The target is an archaeal reverse transcriptase-like protein.

Target sequence: MLTIYTDGASLGNPGPMGVGVVIYRGRMRIEELSEFIGEGTNNIAEYTAIMRALETARQLGENEVHVKSDSELVVRQMNGEYKVKDPKLRPLKRKIDSLCAGLEVHFEHIPREKNGEADRLSKEAAKRGRTHQTVL

Starting minibinder sequence: MSVLELYKKYKGIKDLEDLDDFMLSQKPNYLTDDPEKNAKYYIKKIAEYEEFYEELKKEGASEEVLKVVKEQIKNYKKAFKEALKELKSQ

The two are predicted to dock like this:
Amino acid sequence: MLTIYTDGASLGNPGPMGVGVVIYRGRMRIEELSEFIGEGTNNIAEYTAIMRALETARQLGENEVHVKSDSELVVRQMNGEYKVKDPKLRPLKRKIDSLCAGLEVHFEHIPREKNGEADRLSKEAAKRGRTHQTVL
Amino acid sequence: MSVLELYKKYKGIKDLEDLDDFMLSQKPNYLTDDPEKNAKYYIKKIAEYEEFYEELKKEGASEEVLKVVKEQIKNYKKAFKEALKELKSQ
């Protein structure tokens, strides 16, 4: 069983996006991601963080995955409580659903104060994206 | 609370790192999956960031900081137009 903390950040919203992911097996922190993912909105960044978390979970070979996010909207959309109307989010939702196939995946909303490491990683990644863009 | 009201409580902006930290400190309420609500958010941000730009200019902010804030205003205008297109297609 994996416990995964996810966060997406967007400088300005829309703007440079970062993904933060922290993965635990039991109490052991076994993986983390801090990735710049281009330009977009907070919602795109949050969806992408979940997608990256599930991709990593599949590579680790675990069958039960608990994904924690501080976005209530996104968690409710993952759990089927809210429709995904945004045409930019629908392809990402379909990919997330495909990544969940054959896994037991649980999505949980958590307070932002309990998501600090994922939040730090996503913000650091977004800031790297602006610096990378100014290399010219 | 508006961007300018938050800025008045902030430690000032000297460089891009300060600007990035300020912009990230304003982690917004989540955008909805509703283009009308998103359009209202973006038009509010345009007005707020235009005021922010003028305040930064009055305070002598660097050209690099001013350029990034101006680009962010353009991003909000583009996002507003996209939200309006989505509303018209419903």
């Amino acid at each position: 069983m994996l416990t995964i903390y996810t966060d997406g950040a967007s400088l300005g919203n829309p703007g440079p996006m970062g993904v933060g992911v922290v993965i635990y097996r039991g109490r052991m922190r076994i993986e983390e991601l801090s990735e710049f993912i281009g330009e977009g909105t907070n919602n795109i960044a949050e969806y992408t963080a979940i997608m990256r978390a599930l991709e990593t979970a599949r590579q680790l070979g675990e069958n039960e995955v608990h994904v924690k996010s501080d976005s209530e909207l996104v968690v409710r959309q993952m759990n089927g409580e809210y429709k995904v109307k945004d045409p930019k989010l629908r392809p990402l939702k379909r990919k997330i659903d495909s990544l969940c196939a054959g896994l037991e995946v649980h999505f949980e909303h958590i307070p932002r104060e309990k998501n600090g490491e994922a939040d730090r990683l996503s913000k650091e990644a977004a800031k790297r994206g602006r610096t990378h863009q100014t290399v010219l | 609370m508006s961007v300018l009201e938050l800025y008045k409580k902030y430690k000032g902006i000297k460089d891009l790192e300060d600007l990035d930290d300020f912009m990230l400190s304003q982690k917004p309420n989540y955008l909805t999956d509703d283009p009308e609500k998103n359009a209202k958010y973006y038009i509010k941000k345009i007005a707020e960031y235009e005021e922010f730009y003028e305040e930064l200019k009055k305070e002598g902010a660097s050209e690099e900081v001013l350029k990034v804030v101006k680009e962010q205003i353009k991003n909000y205008k583009k996002a507003f137009k996209e939200a309006l297109k989505e509303l018209k297609s419903q």

Every structure and effect described here is computed rather than measured.

Introduced into the starting sequence, M23Q+Q72I produces a large predicted loss in binding. Beforehand, binder Met23 rests against target Leu11, while binder Gln72 touches target Gly12 and hydrogen-bonds to the Pro14 backbone. The variant has no reliable placement. A more polar neighbor for Leu11 or the loss of the hydrogen-bonding amide could be responsible. The starting design remains the parent sequence.

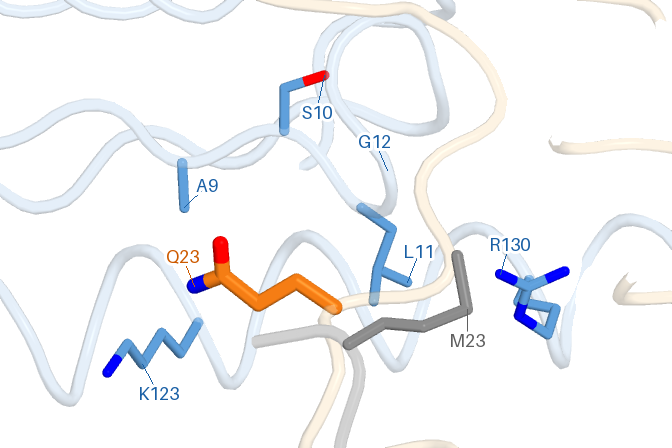
M23Q is overlaid on the earlier pose near target Leu11 and Gly12, with the old side chain gray, the new one orange and target residues blue. Only one of the repeated predictions is pictured each time, with dashes for its possible hydrogen bonds; the text follows the consensus of the predictions, so the two can differ.

Upon E17D+K44E, the complex is predicted to form more readily. Binder Asp17, in helix 2, keeps the salt bridge that glutamate makes with target Lys127, while position 44, in helix 3, has no lasting target contact before or after. Binder Tyr30 loses its contact with target Ser71. These contacts do not explain the gain. Both swaps enter the parent sequence.

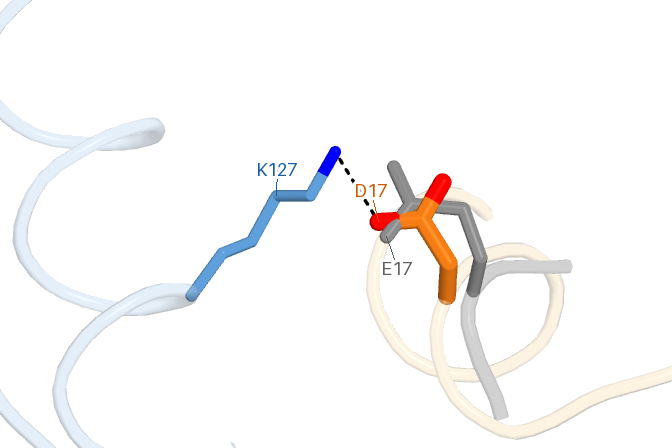
E17D is shown with target Lys127.

For the M23E+P28K design, modelled binding deteriorates sharply. In the parent sequence, Met23 lies against target Leu11 and loop residue Pro28 grazes target Arg112. The swaps would put an acid beside a hydrophobic side chain and a positive charge near arginine, while loosening the loop. Any of these may explain why no dependable complex emerges, and neither swap is kept.

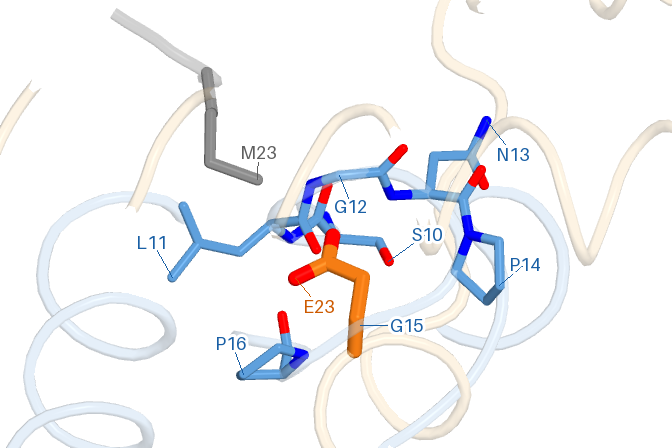
M23E is overlaid on the earlier pose beside target Leu11, Gly12 and Asn13.

Predicted binding after L31N+N75Y moves far downward relative to the parent sequence. Binder Leu31, in the loop, contacts target Asn13 and Thr41 and hydrogen-bonds through its backbone to Asn43, whereas binder Asn75, in helix 4, only brushes target Pro14. The variant's position is uncertain. Lost leucine packing is a plausible cause, though the added tyrosine bulk may contribute. The pair is dropped.

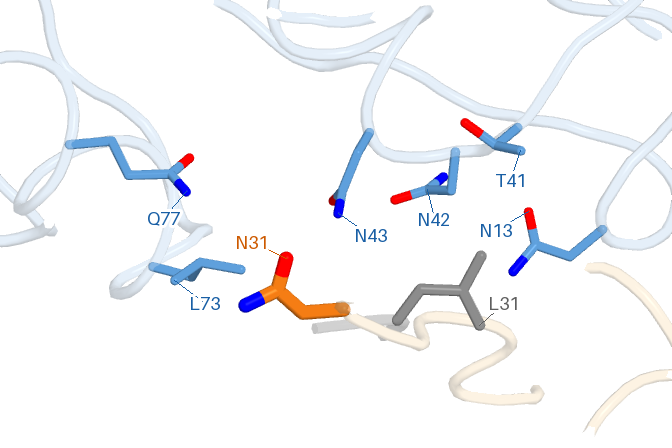
L31N is shown with target Asn13, Thr41 and Asn43.

Introduced into the parent sequence, L24T+V68Y produces a steep loss in computed binding. Binder Leu24, in helix 2, nestles against target Leu11, Lys123 and Lys127, while binder Val68, in helix 4, scarcely reaches target Arg130. Threonine may be too short and polar to cover the leucine and lysine stems, but without a trustworthy pose the two swaps cannot be judged separately. Neither is retained.

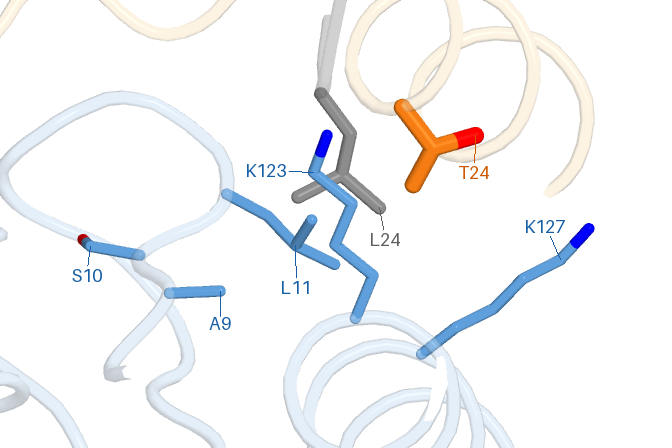
L24T is shown among target Leu11, Lys123 and Lys127.

Upon L31H+Y76R, the complex is expected to form much less readily. Besides replacing the loop leucine, this design removes binder Tyr76, a helix 4 residue that lies over target Gly12 and Pro14 and hydrogen-bonds to the Gly12 backbone. A flexible, charged arginine probably suits that surface less than a flat ring does. No clear binding mode remains, and the parent sequence stands.

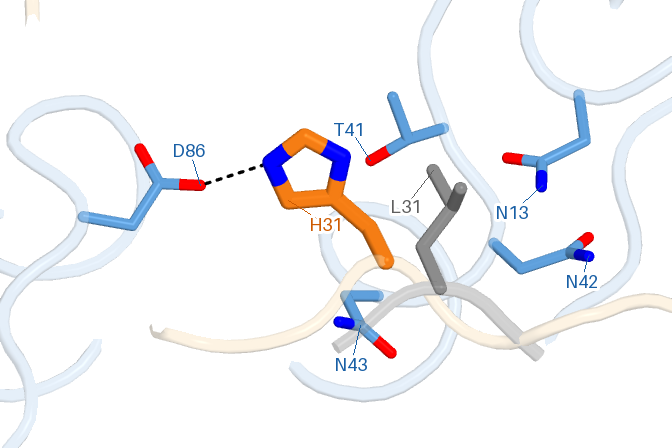
L31H is shown near target Asn13, Thr41 and Asn43.

For the D17S+D21K design, predicted binding deteriorates greatly. Binder Asp17 and Asp21 both form salt bridges with target Lys127 in the parent sequence. Afterward, neither position holds a steady contact and the binder sits differently. Removing one negative charge and reversing the other probably undoes the attraction that positions helix 2. Both aspartates stay.

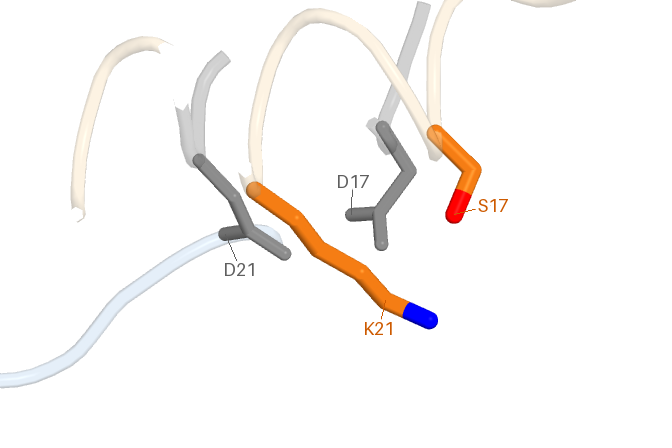
D21K and D17S are shown with the old binder overlaid on the new pose and no target residue close enough to draw.

Computed binding after D21I+Y76I moves steeply downward. Isoleucine can supply neither the salt bridge from binder Asp21 to target Lys127 nor the side-chain hydrogen bond from binder Tyr76 to the target Gly12 backbone. The design cannot be placed reliably, perhaps because two separate anchors weaken together, and it is set aside.

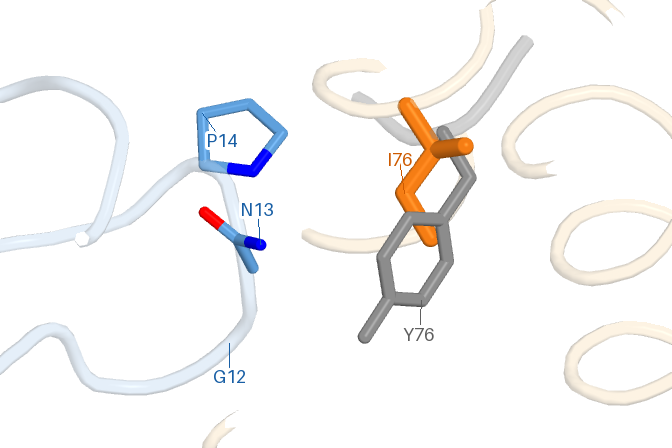
Y76I is shown with target Gly12, Asn13 and Pro14.

Introduced alone into the parent sequence, D33Y produces a loss in predicted binding. Binder Asp33, in the loop, hydrogen-bonds to target Gln77 and the backbones of Lys85 and Asp86. Tyrosine gives up those bonds and simply leans on target Lys85, Asp86 and Pro87. Elsewhere, binder Tyr30 gains contacts with target Asn42 and Glu46, while binder Leu31 loses target Thr41. The aspartate's polar contacts seem to outweigh its nearness to the like charge of Asp86, and it is retained.

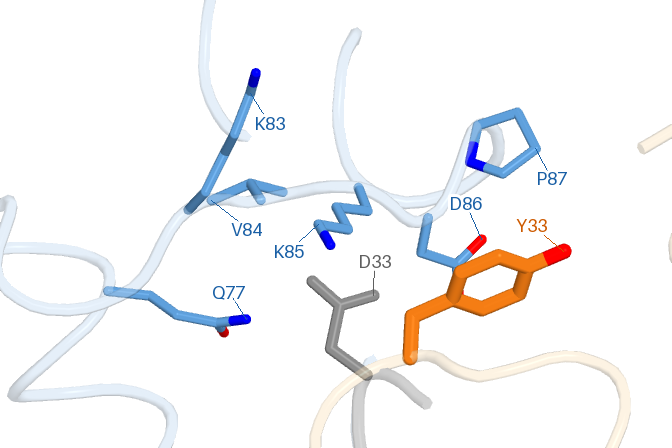
D33Y is shown with target Gln77, Lys85, Asp86 and Pro87.

Upon D21Y+K27L, the modelled complex forms far less readily. In the parent sequence, Asp21 pairs with target Lys127, and loop residue Lys27 pairs with target Asp7 despite lying against positively charged Arg112. Neither replacement can form a salt bridge, which may be why no convincing pose is found. The swaps are discarded.

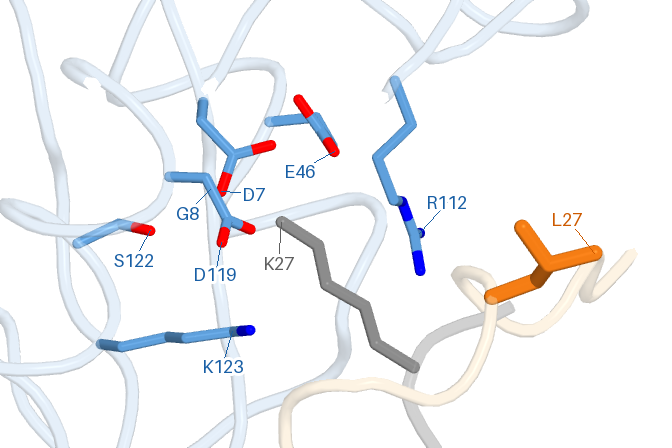
K27L is shown near target Asp7, Arg112 and Asp119.

For the N29Y+V68A design, predicted binding improves. Binder Asn29 only skims target Asn13 and Asn42, whereas Tyr29 hydrogen-bonds to both through its backbone. Neighboring Tyr30 gains packing against target Asn42 and Glu46 and a hydrogen bond to Glu46, although binder Asp33 loses its bonds to target Gln77 and the Lys85 backbone. Binder position 68 still hardly meets target Arg130. A better-seated loop is a reasonable inference, but neither swap is tested alone. Both join the parent sequence.

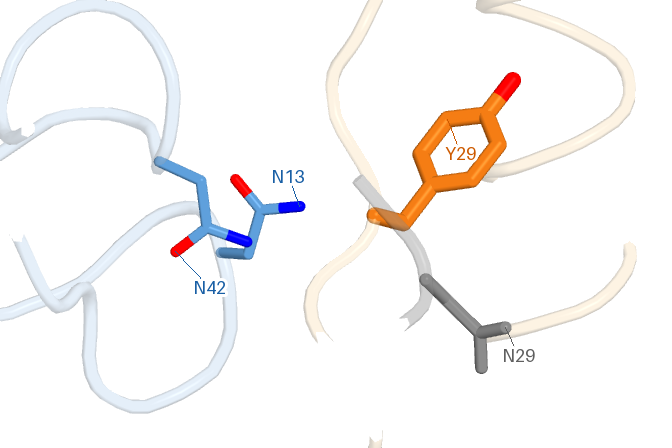
N29Y is shown with target Asn13 and Asn42.

Modelled binding after L24I+L31R moves far below that of the new parent sequence. Isoleucine keeps binder position 24 hydrophobic, but it branches closer to the backbone and may fit less well among target Leu11, Lys123 and Lys127. Arginine brings length and charge where binder Leu31 meets target Thr41. Either could account for the lack of a settled pose, and both leucines stay.

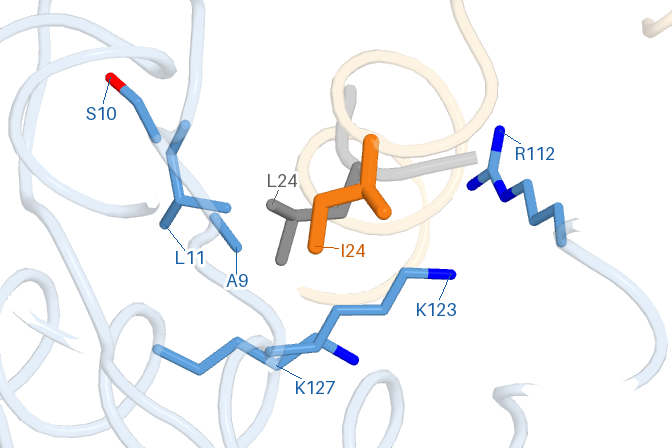
L24I is shown among target Leu11, Lys123 and Lys127.

Introduced into the parent sequence, M23L+Y30H produces a large loss in expected binding. Binder Tyr30 fits against target Asn42, Asn43, Glu46 and Ser71, with a hydrogen bond to Glu46 that the shorter histidine may be unable to reach. Leucine may also follow the surface of target Leu11 less easily than the flexible binder Met23 does. The design has no reliable placement and is dropped.

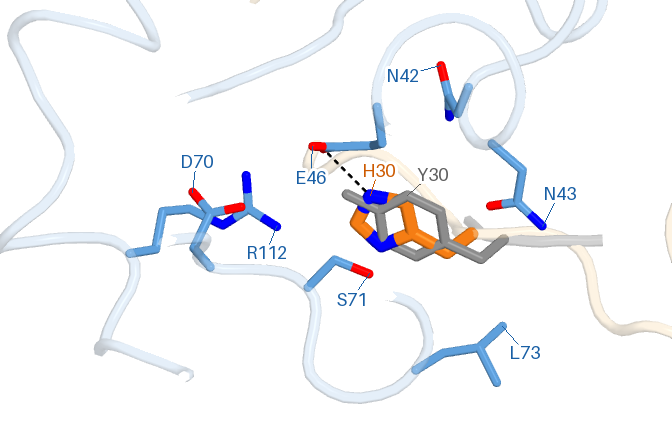
Y30H is shown with target Asn42, Asn43, Glu46 and Ser71.

Upon L24D+Y42V, the complex is predicted to form much less readily. Aspartate removes the hydrophobic bulk that binder Leu24 presents to target Leu11, and the nearby target lysines apparently do not compensate. Valine removes the ring with which binder Tyr42, in helix 3, touches target Pro14. With no dependable pose, the loss cannot be assigned to either swap. The parent sequence is unchanged.

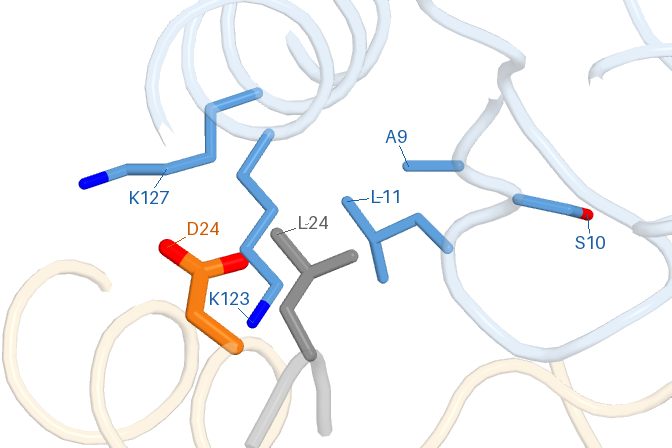
L24D is overlaid on the earlier pose among target Leu11, Lys123 and Lys127.

For the N75K design, computed binding improves. Where binder Asn75 makes only glancing contact with target Pro14, lysine lies against that proline and forms a salt bridge with target Glu39. Its long hydrocarbon stem and charged tip appear to suit a nonpolar ring with an acid just beyond it. This gain belongs to a single swap, which is carried forward.

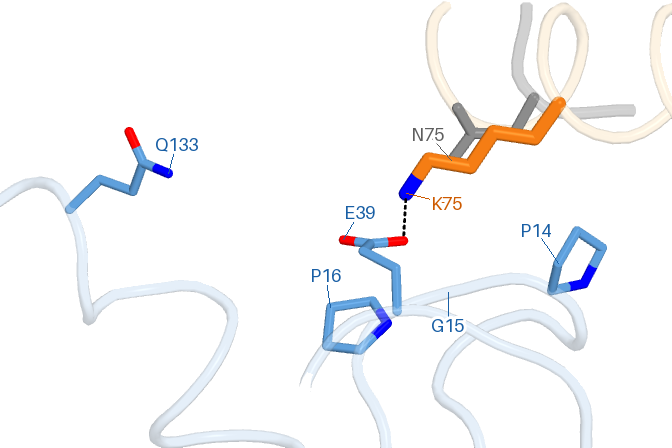
N75K is shown with target Pro14 and Glu39.

Predicted binding after L16W+Y76H moves sharply downward. Binder position 16, in helix 2, touches target Arg130 as either leucine or tryptophan. Binder His76 preserves the hydrogen bond to the target Gly12 backbone but loses tyrosine's packing against Gly12 and Pro14. Binder Tyr30 also loses target Asn43, and new contacts from binder Asp33, Gln72 and Ala79 do not make up the difference. This suggests that the hydrogen bond alone is insufficient at position 76, though tryptophan may share the blame. Neither swap is kept.

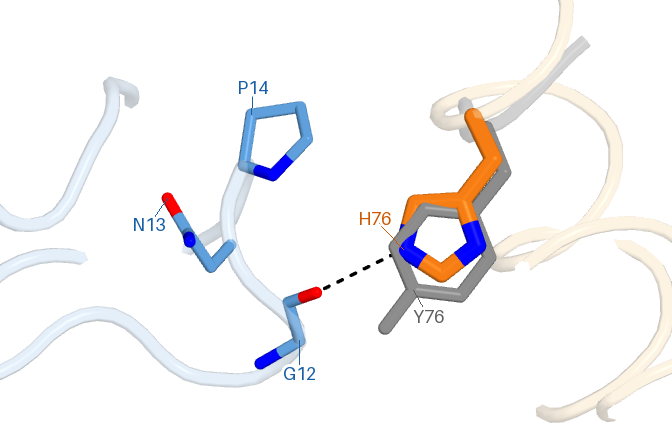
Y76H is shown with target Gly12, Asn13 and Pro14.

The best design overall carries E17D+N29Y+K44E+V68A+N75K and is predicted to bind far better than the starting sequence, with a confidently modelled interface.

Final sequence: MSVLELYKKYKGIKDLDDLDDFMLSQKPYYLTDDPEKNAKYYIEKIAEYEEFYEELKKEGASEEVLKAVKEQIKKYKKAFKEALKELKSQ

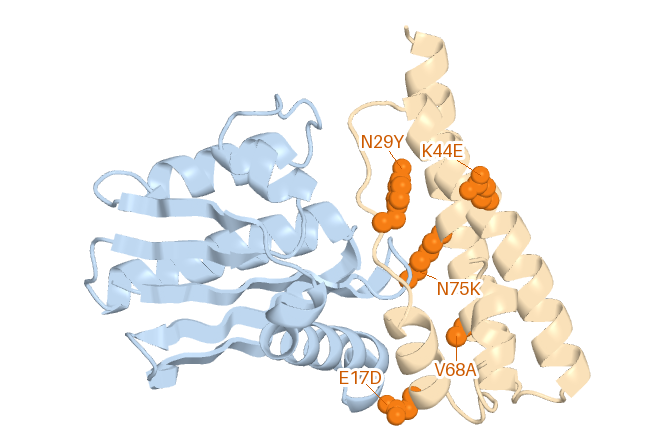
The whole final complex is shown with the target pale blue, the binder pale orange and the side chains that differ from the start as orange spheres.

The predictions favor a binder that holds this target through helix 2, the following loop and helix 4. On helix 2, they favor acids at positions 17, 20 and 21 facing target Lys127 and Arg130, with hydrophobic Met23 and Leu24 covering target Leu11. In the loop, they favor backbone hydrogen bonds from positions 29 and 31 to the target's asparagines, Tyr30 reaching target Glu46, Leu31 against target Thr41, and a small hydrogen-bond acceptor, Asp33, beside the backbone of target Lys85 and Asp86. On helix 4, they favor polar Gln72 and aromatic Tyr76 against target Gly12 and Pro14, with a long, positive Lys75 extending to target Glu39.

The changes to avoid are stripping the acids from helix 2, putting polar or charged side chains at binder positions 23, 24 or 31, replacing Tyr30 or Tyr76, and placing a bulky ring at position 33. Even conservative swaps at positions 23 and 24 appear in designs with much weaker predicted binding. Only the preferences for Asp33 and Lys75 rest on single swaps, and the others are inferred from paired swaps and modelled contacts.